Biochemist: The target is a tetratricopeptide TPR_2 repeat protein from Beijerinckiaceae, possibly one domain of it: MLDDEAWLERRYYGGDLPAAAERALHAVGLNWENEEVSEAYIQEALALAPNHLAVHFGAYKFYYYRRRLKEALPHVEAWVVDALRRNAFPEDWRQVTGAHADFNNFDGEPRVFLFSLRAYGWLLARLRRIAEGREALLKVAELDLKDRMGALRLLAIIDQGNREEEED

The starting design is a 75-residue minibinder: MEDDFDDFNPDVREIAELARRVYEEFLREEVENDPEYLEAEEEYRQFLNDLYVSQFLGLPVDRSHIFALRDALRR

Predicted starting complex, target first:
Amino acid sequence: MLDDEAWLERRYYGGDLPAAAERALHAVGLNWENEEVSEAYIQEALALAPNHLAVHFGAYKFYYYRRRLKEALPHVEAWVVDALRRNAFPEDWRQVTGAHADFNNFDGEPRVFLFSLRAYGWLLARLRRIAEGREALLKVAELDLKDRMGALRLLAIIDQGNREEEED
Amino acid sequence: MEDDFDDFNPDVREIAELARRVYEEFLREEVENDPEYLEAEEEYRQFLNDLYVSQFLGLPVDRSHIFALRDALRR
Repeated sequence: MLDDEAWLERRYYGGDLPAAAERALHAVGLNWENEEVSEAYIQEALALAPNHLAVHFGAYKFYYYRRRLKEALPHVEAWVVDALRRNAFPEDWRQVTGAHADFNNFDGEPRVFLFSLRAYGWLLARLRRIAEGREALLKVAELDLKDRMGALRLLAIIDQGNREEEED
Repeated sequence: MEDDFDDFNPDVREIAELARRVYEEFLREEVENDPEYLEAEEEYRQFLNDLYVSQFLGLPVDRSHIFALRDALRR
């Protein structure tokens, strides 16, 4: 059995998230079954550390998995921006190429960037911004030569099921 | 299914394995040729990706996070 308090001794990557924000993020999951309470913890974390990746990533997960896709979008965007910065990539993800990092070892900060761009593209597609979503996923496929992210399969899903997914 | 849980620390791997069981139970209850089946696979994959990112960033993950996947699969 995991001890809830023991994880507070672990530090997130970077070490600059206030402890209160970290506790709030943990409480989101513990209170998941009550959307009002868990959302209050998301808002508390945002108030405590509004520019921190951990908070935006937590907010992205909360809104995305609650099917509140429009509310998830700014948080996914913040995640992509942070991933570009952590990799020292161009600010415009469209300018990222295989020369910027070894994406094929499928590890580290480049792997996290691929995850962020994949999530962004899929979310855009779910929001009926198909062309933008496809563009992001095509960039993932360009960088990920072995298709470990499955971007080509996801593009096929978008093309074949696009209308039905948008109407949900 | 190409699940590579070797990248997960033991605590996170336990959650990933639970997520796989939740997804597999969903599949047993649904018609595989339904377009929603394809979307369900993406939700499962995105959840696993998010677990990896949480682990990489050192963020808290516990069994309660599985409820997010369960809710996402119940469209």

Where does it sit?

Structural biologist: Its second helix lies along a largely aromatic target surface, including Phe57, Tyr60, Tyr64, Tyr65 and Phe115, with arginines nearby. Its third helix reaches target Trp32 and Arg67. All structures and binding changes here are computed predictions, not laboratory measurements.

Biochemist: The first candidate is Asp7→Glu/Leu57→Met. Binder Asp7 forms a salt bridge with target Arg111, and Leu57 touches target Tyr13, Leu53 and Phe57. Does it bind more poorly than the parent sequence, our best design so far?

Structural biologist: No, predicted binding is comparable, so the parent sequence stays. Glu7 keeps the bridge, while Met57 retains only target Leu53 and loses a backbone hydrogen bond to target Tyr13, apparently at little cost.

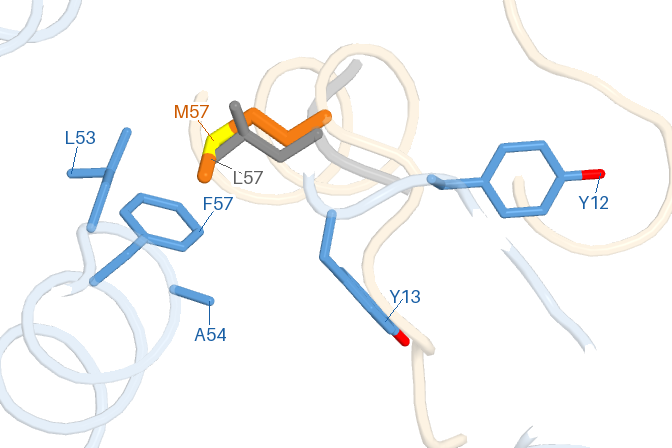
Leu57→Met near target Tyr13, Leu53 and Phe57, with the old side chain gray, the new one orange and target residues blue. Only one of the repeated predictions is pictured each time, with dashes for its possible hydrogen bonds; the text follows the consensus of the predictions, so the two can differ.

Biochemist: Binder Leu38, in the second helix, grazes target Ile157. Tell me whether Leu38→Glu affects binding.

Structural biologist: It seems to: predicted binding improves, and this becomes the parent sequence. Glu38 rests against target Ile157, and binder Arg45 no longer crowds target Arg153, which may ease charge repulsion.

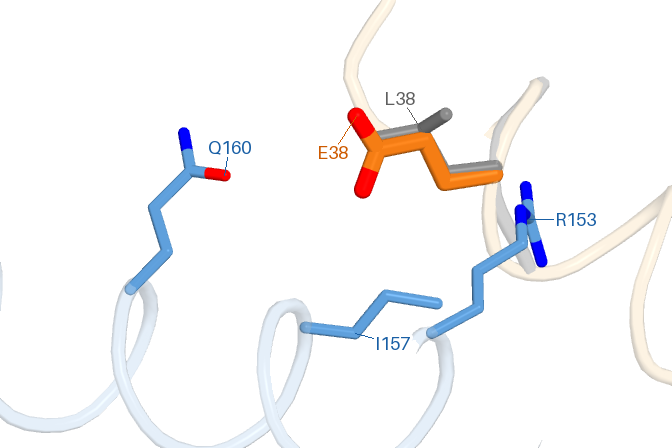
Leu38→Glu beside target Arg153, Ile157 and Gln160.

Biochemist: Binder Asn49 touches target Phe115, loop residue Pro60 meets target His26, and Ala72 has a backbone hydrogen bond with target Arg67. Is Asn49→Gly/Pro60→Lys/Ala72→Gly likely to be harmful?

Structural biologist: No, it is predicted to help, and all three carry forward. Gly49 loses most of its contact, Lys60 adds target Trp7, and Gly72 keeps the bond. Binder Gln46 gains a hydrogen bond to target Arg118, although the arginine repulsion returns and some other contacts go. No single mutation can take the credit.

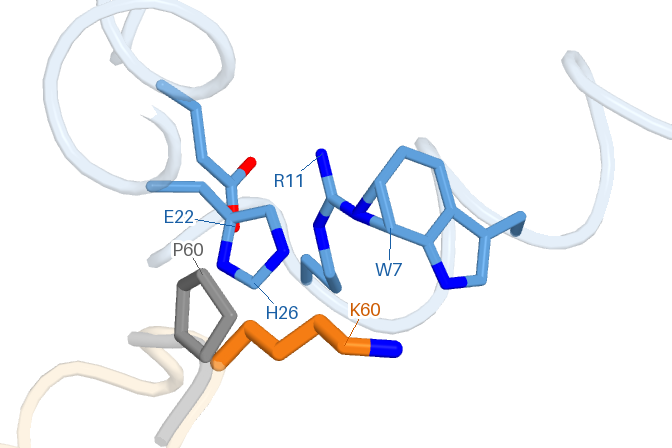
Pro60→Lys beside target Trp7, Glu22 and His26.

Biochemist: Binder Tyr52 lies against target Arg111 and Phe115, and Leu57 against target Tyr13, Leu53 and Phe57. What does Tyr52→Arg/Leu57→Phe do to affinity?

Structural biologist: It sharply reduces predicted affinity, so the parent sequence stays. Arg52 puts a positive charge beside target Arg111, while the new phenylalanine keeps leucine's partners and adds target Val112. Repulsion is a plausible cause, though the larger ring may contribute.

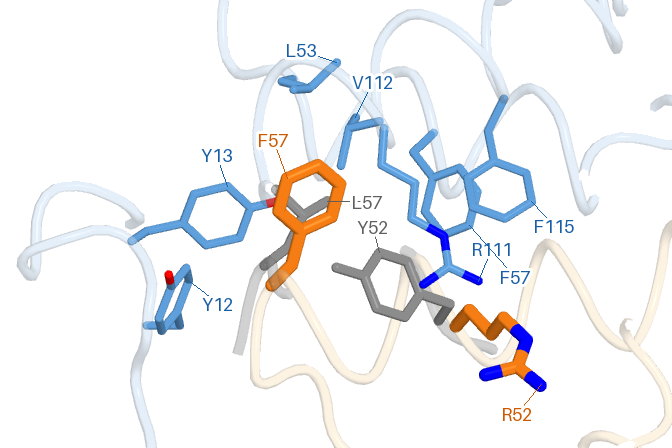
Tyr52→Arg/Leu57→Phe among target Leu53, Phe57, Arg111 and Phe115.

Biochemist: Binder Arg45 sits near target Arg153, and Lys60 touches target Trp7 and His26. Is Arg45→Asp/Lys60→Val a poorer binder, as my colleague thinks?

Structural biologist: No, modelled binding is similar, and neither mutation is kept. Asp45 pairs with target Arg153 and Val60 retains target His26, but binder Glu42 and Gln46 lose their bonds to target Arg118. Gains and losses may cancel.

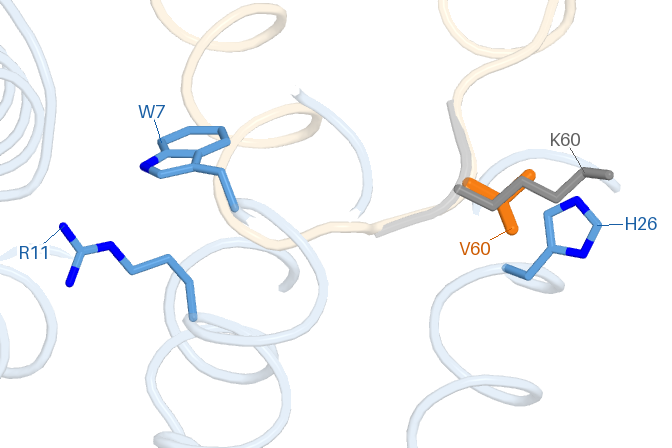
Lys60→Val near target Trp7, Arg11 and His26.

Biochemist: Binder Glu42 bridges to target Arg118 and Arg153 and touches target Leu154, while Phe67 lies on target Trp32. Does Glu42→Ile/Phe67→Pro affect binding?

Structural biologist: Predicted binding improves, and both join the parent sequence. Ile42 nestles among target Trp122, Leu154 and Ile157, while binder Glu41 takes over the bridge to target Arg153. Pro67 still meets target Trp32. Covering the hydrophobic patch with isoleucine probably helps, but its effect is not separated from the proline's.

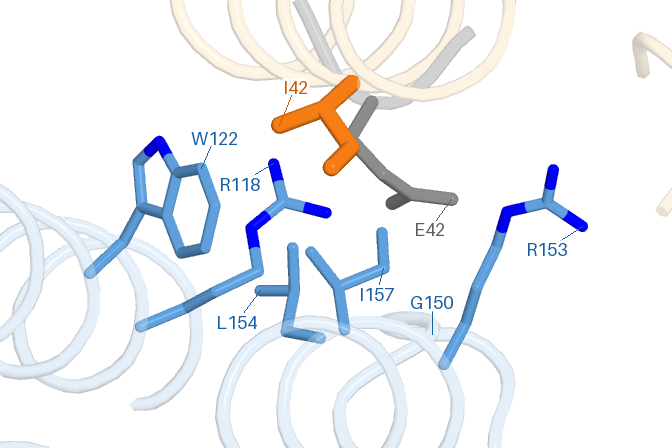
Glu42→Ile among target Trp122, Arg153, Leu154 and Ile157.

Biochemist: Binder Glu41 now holds that bridge. Asp50 lies against target Phe57 and Lys61 and hydrogen-bonds to target Tyr60 and Tyr65. Is Glu41→Asp/Asp50→Met likely to hurt?

Structural biologist: Yes, predicted binding is far worse, and the candidate is dropped. It cannot be placed reliably on the target, so its contacts are unknown. Methionine cannot reproduce aspartate's hydrogen bonds, which may explain the loss, though shortening residue 41 could also matter.

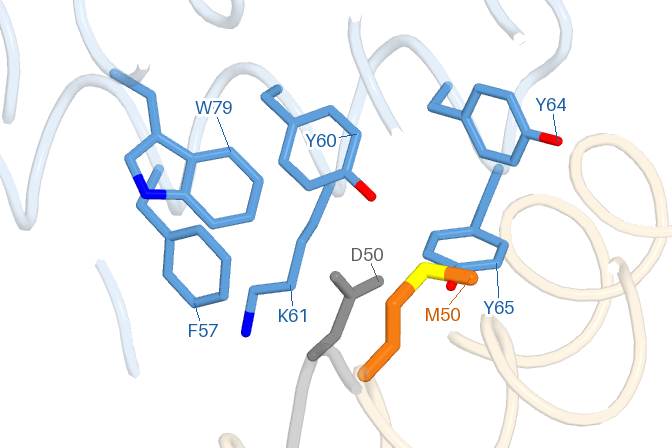
Asp50→Met, laid onto the parent sequence's pose, near target Tyr60, Lys61 and Tyr65.

Biochemist: Binder Tyr52 touches target Arg111 and Phe115, and Phe56 covers target Gly108, Glu109 and Val112. What does Tyr52→Trp/Phe56→Met do to affinity?

Structural biologist: It leaves computed affinity about the same, so neither is adopted. Trp52 adds target Val112, while Met56 gives up target Glu109. Other large, mostly nonpolar side chains seem able to cover this surface.

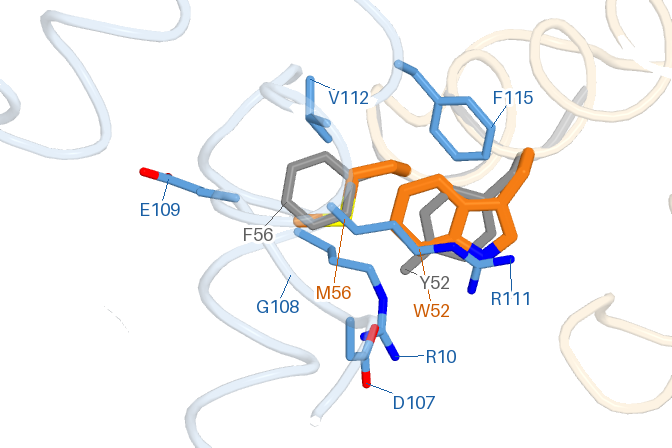
Tyr52→Trp/Phe56→Met beside target Gly108, Arg111, Val112 and Phe115.

Biochemist: Binder Tyr52 has those same partners, Leu57 touches target Leu53 and Phe57, and loop residue Asp62 hydrogen-bonds to target His26. Does Tyr52→Gln/Leu57→Gln/Asp62→Lys bind more poorly than the parent sequence?

Structural biologist: Yes, far more poorly in the prediction, and it is discarded. Gln52 retains only target Phe115, Gln57 makes glancing contacts, and Lys62 has no stable partner. The binder shifts, and its Asp7 loses target Arg111. Replacing hydrophobic packing with polar amides probably hurts, as may the charge reversal.

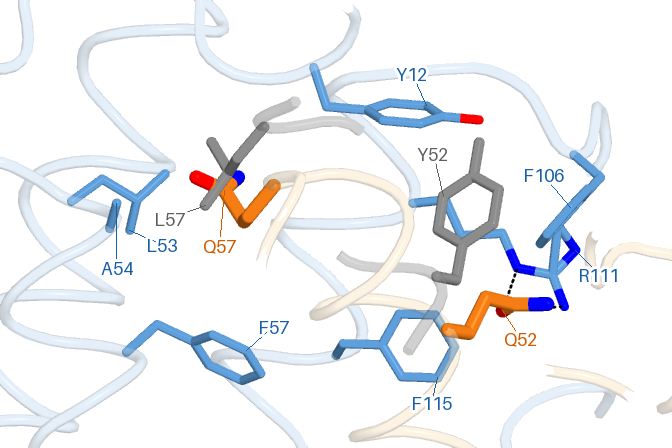
Tyr52→Gln/Leu57→Gln near target Leu53, Phe57, Arg111 and Phe115.

Biochemist: Binder Asp50 hydrogen-bonds to target Tyr60 and Tyr65, and Ser54 to target Lys61. Tell me whether Asp50→Asn/Ser54→Ala affects binding.

Structural biologist: It seems to: predicted binding weakens greatly, so the parent sequence stands. Asn50 keeps the bond to target Tyr65 but loses Tyr60, and Ala54 lacks the hydroxyl for target Lys61. Binder Gln46 and Phe47 also lose bonds to those tyrosines, suggesting that a connected polar network loosens.

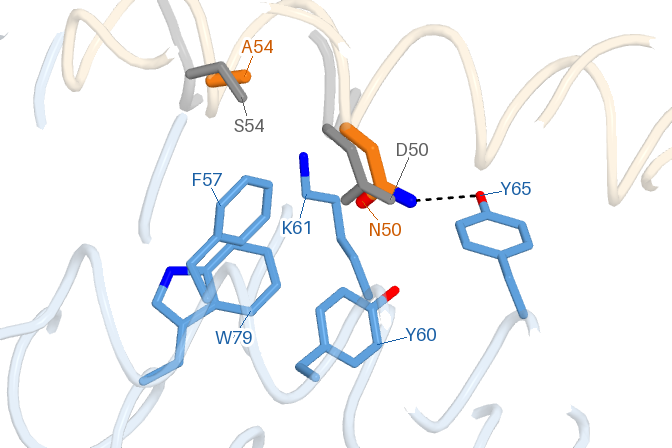
Asp50→Asn/Ser54→Ala among target Phe57, Tyr60, Lys61 and Tyr65.

Biochemist: Binder Asp7 and Tyr52 both meet target Arg111, and loop residue Leu59 touches target Ala54. Is Asp7→Glu/Tyr52→Trp/Leu59→Ile likely to be harmful?

Structural biologist: No, it is predicted to be neutral and is not kept. Glu7 preserves the salt bridge, Trp52 adds target Asp107 and Val112, and Ile59 adds target Phe57. Each keeps its chemical character, perhaps explaining why little changes.

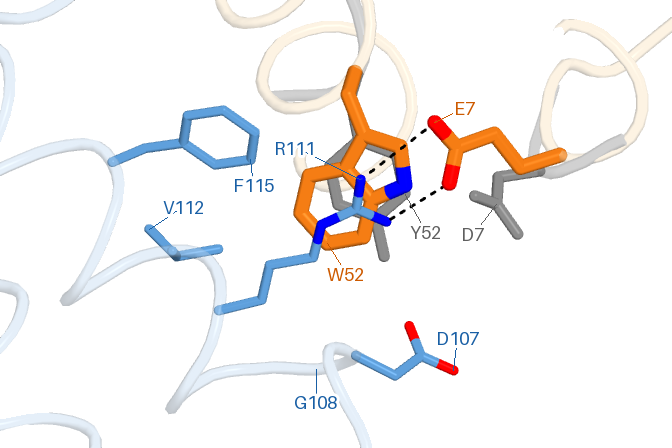
Asp7→Glu/Tyr52→Trp beside target Asp107, Arg111, Val112 and Phe115.

Biochemist: Binder Glu43 hydrogen-bonds to target Tyr64 and pairs with target Arg126, while Ser54 bonds to target Lys61. How does Glu43→Met/Ser54→Trp affect affinity?

Structural biologist: Predicted affinity hardly moves, and the parent sequence stays. Met43 lies against target Tyr64 and Tyr65, and Trp54 against target Leu25, Phe57, Gly58 and Lys61. Packing may compensate for the lost polar bonds. Since Ser54 is replaceable, suspicion for the Asp50→Asn/Ser54→Ala loss falls more on position 50.

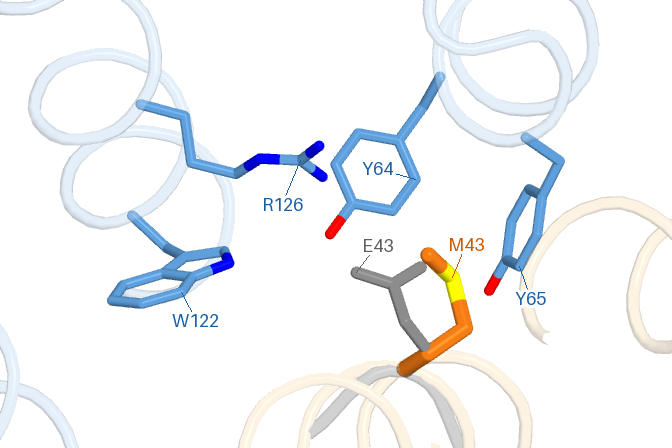
Glu43→Met near target Tyr64, Tyr65 and Arg126.

Biochemist: Binder Arg45 now only brushes target Arg118, and Gly72 has its backbone bond with target Arg67. Is my colleague right to expect poorer binding from Arg45→Asp/Gly72→Tyr?

Structural biologist: No, computed binding is comparable, and neither carries forward. Asp45 makes little contact. Tyr72 adds packing against target Tyr65 and Arg67 and a hydrogen bond to target Arg126, but binder Asp71 loses its bonds to target Trp32 and Arg66, possibly an even trade.

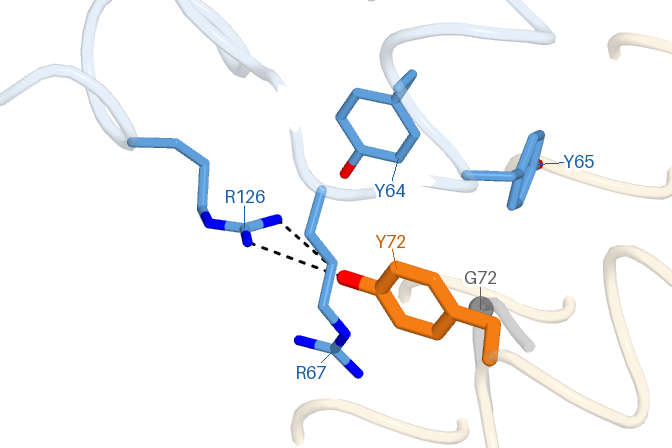
Gly72→Tyr beside target Tyr65, Arg67 and Arg126.

Biochemist: Binder Glu30, in a loop, has no lasting target contact, and His65, in the third helix, grazes target Lys61. Does Glu30→Asn/His65→Asp affect binding?

Structural biologist: It seems to: modelled binding improves, and this becomes the parent sequence. The contacts are essentially unchanged and do not explain the gain. Attraction between Asp65 and target Lys61 is only a possibility.

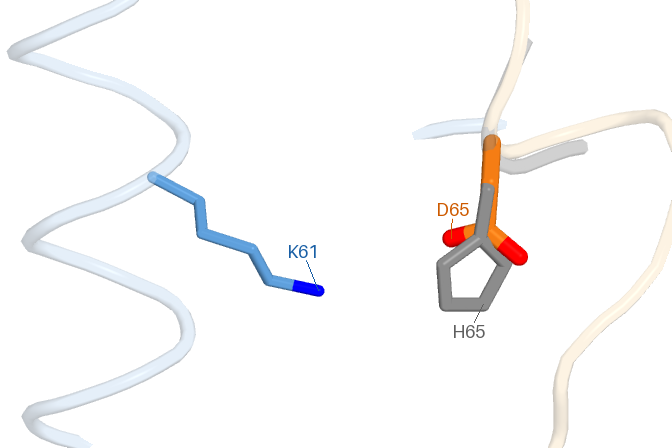
His65→Asp near target Lys61.

Biochemist: Binder Glu43 engages target Tyr64 and Arg126, and Phe56 covers target Gly108, Glu109 and Val112. Is Glu43→Gln/Phe56→Tyr likely to harm binding?

Structural biologist: No, the prediction is neutral, so the parent sequence stays. Gln43 keeps the hydrogen bond to target Tyr64 but loses the salt bridge. Tyr56 reaches target Tyr13 and hydrogen-bonds to target Glu109. Either these changes balance or neither matters much.

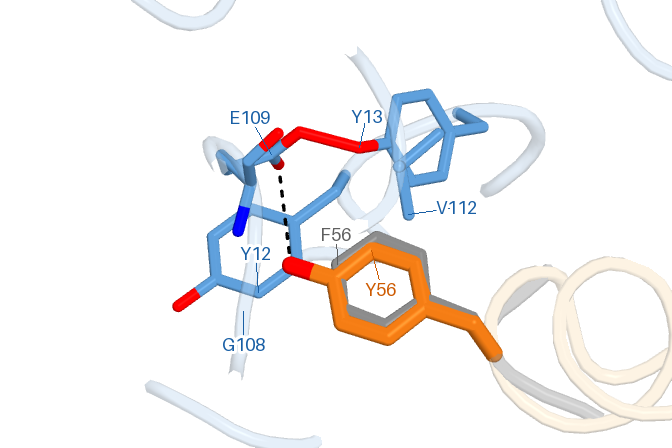
Phe56→Tyr beside target Tyr13, Gly108, Glu109 and Val112.

Biochemist: Binder Tyr52 now hydrogen-bonds to target Asp107 alongside its usual packing, and Leu59 touches target Ala54. What does Tyr52→Trp/Leu59→Gln do to affinity?

Structural biologist: It leaves expected affinity about level, and neither is kept. Trp52 exchanges that bond for contact with target Val112, and Gln59 moves to target Tyr12. Position 52 appears to accept either ring, and position 59 seems permissive.

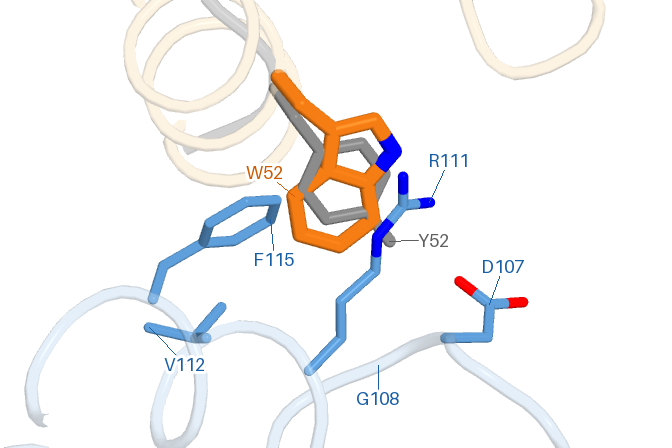
Tyr52→Trp near target Asp107, Arg111, Val112 and Phe115.

Biochemist: Binder Asp62 bonds to target His26, Ala68 sits against target Trp32 and Tyr65, and terminal Arg75 skims target Arg67. Does Asp62→Glu/Ala68→Gly/Arg75→Met bind more poorly?

Structural biologist: Yes, predicted binding is weaker, and the candidate is set aside. Met75 settles against target Arg67, but Glu62 loses its partner and Gly68 scarcely reaches the rings. Binder Ser64 also loses its bond to target His26, and Asp71 its packing against target Trp32. A looser hold around those two target residues is the likely cause.

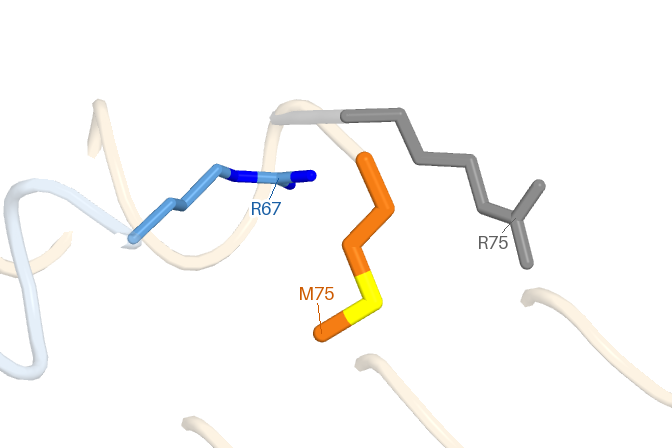
Arg75→Met beside target Arg67.

Biochemist: Binder Gly72 makes just its backbone bond with target Arg67. Tell me whether Gly72→Phe affects binding.

Structural biologist: It doesn't appear to in the prediction, so glycine stays. Phe72 keeps the bond and leans on target Tyr65 and Arg67, but binder Asp71 loses its bonds to target Trp32 and Arg66. As with tyrosine, the ring seems to cost what it gains.

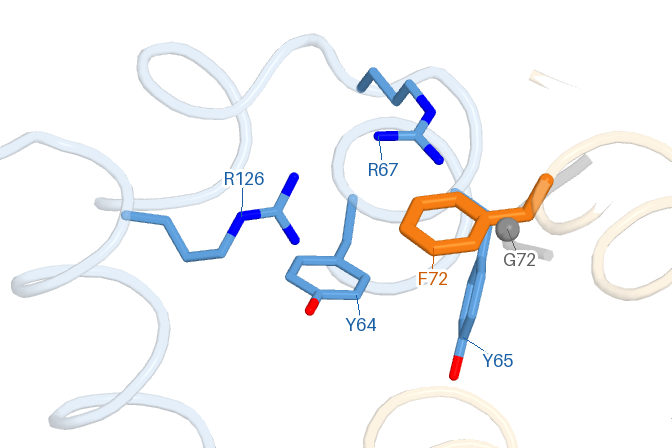
Gly72→Phe near target Tyr64, Tyr65 and Arg67.

Biochemist: Which design is best overall?

Structural biologist: The one carrying Glu30→Asn/Leu38→Glu/Glu42→Ile/Asn49→Gly/Pro60→Lys/His65→Asp/Phe67→Pro/Ala72→Gly. It is predicted to bind far better than the start, with a confidently modelled interface. Its sequence is: MEDDFDDFNPDVREIAELARRVYEEFLRENVENDPEYEEAEIEYRQFLGDLYVSQFLGLKVDRSDIPALRDGLRR

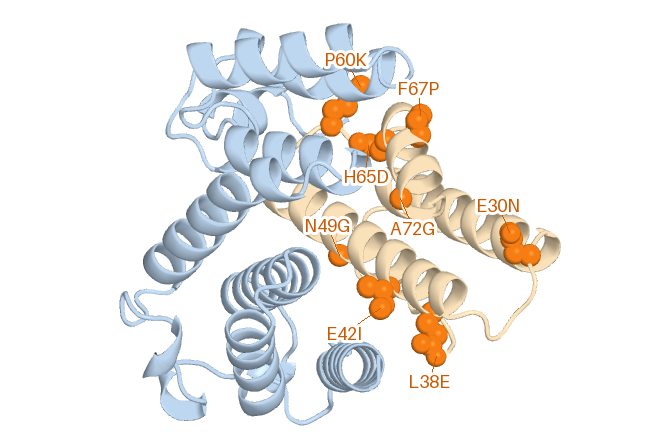
The whole final complex, with the target pale blue, the binder pale orange and side chains that differ from the start as orange spheres.

Biochemist: What does this target want from a binder?

Structural biologist: The predictions favor a second helix centred on Asp50, bonded to target Tyr60 and Tyr65, with an aromatic ring at 52 against target Arg111 and Phe115 and large, mostly nonpolar side chains at 56 and 57. Binder Gln46, Phe47 and Val53 also line this surface, though no candidate varies them. Further along, they favor Glu38 and, as part of a paired change, hydrophobic Ile42 against target Trp122, Leu154 and Ile157, with Glu41 facing target Arg153.

In the loop and third helix, the favored design keeps Asp62 and Ser64 on target His26, and Ala68 and Asp71 on target Trp32. Binder positions 43, 45, 59 and 72 tolerate variety, and extra contacts there bring no clear predicted gain.

The predictions argue against replacing Asp50, putting a positive charge beside target Arg111, using glutamine at both 52 and 57, or disturbing Asp62 and Ala68. Each warning comes from combined mutations, so the blame on any one residue remains an inference.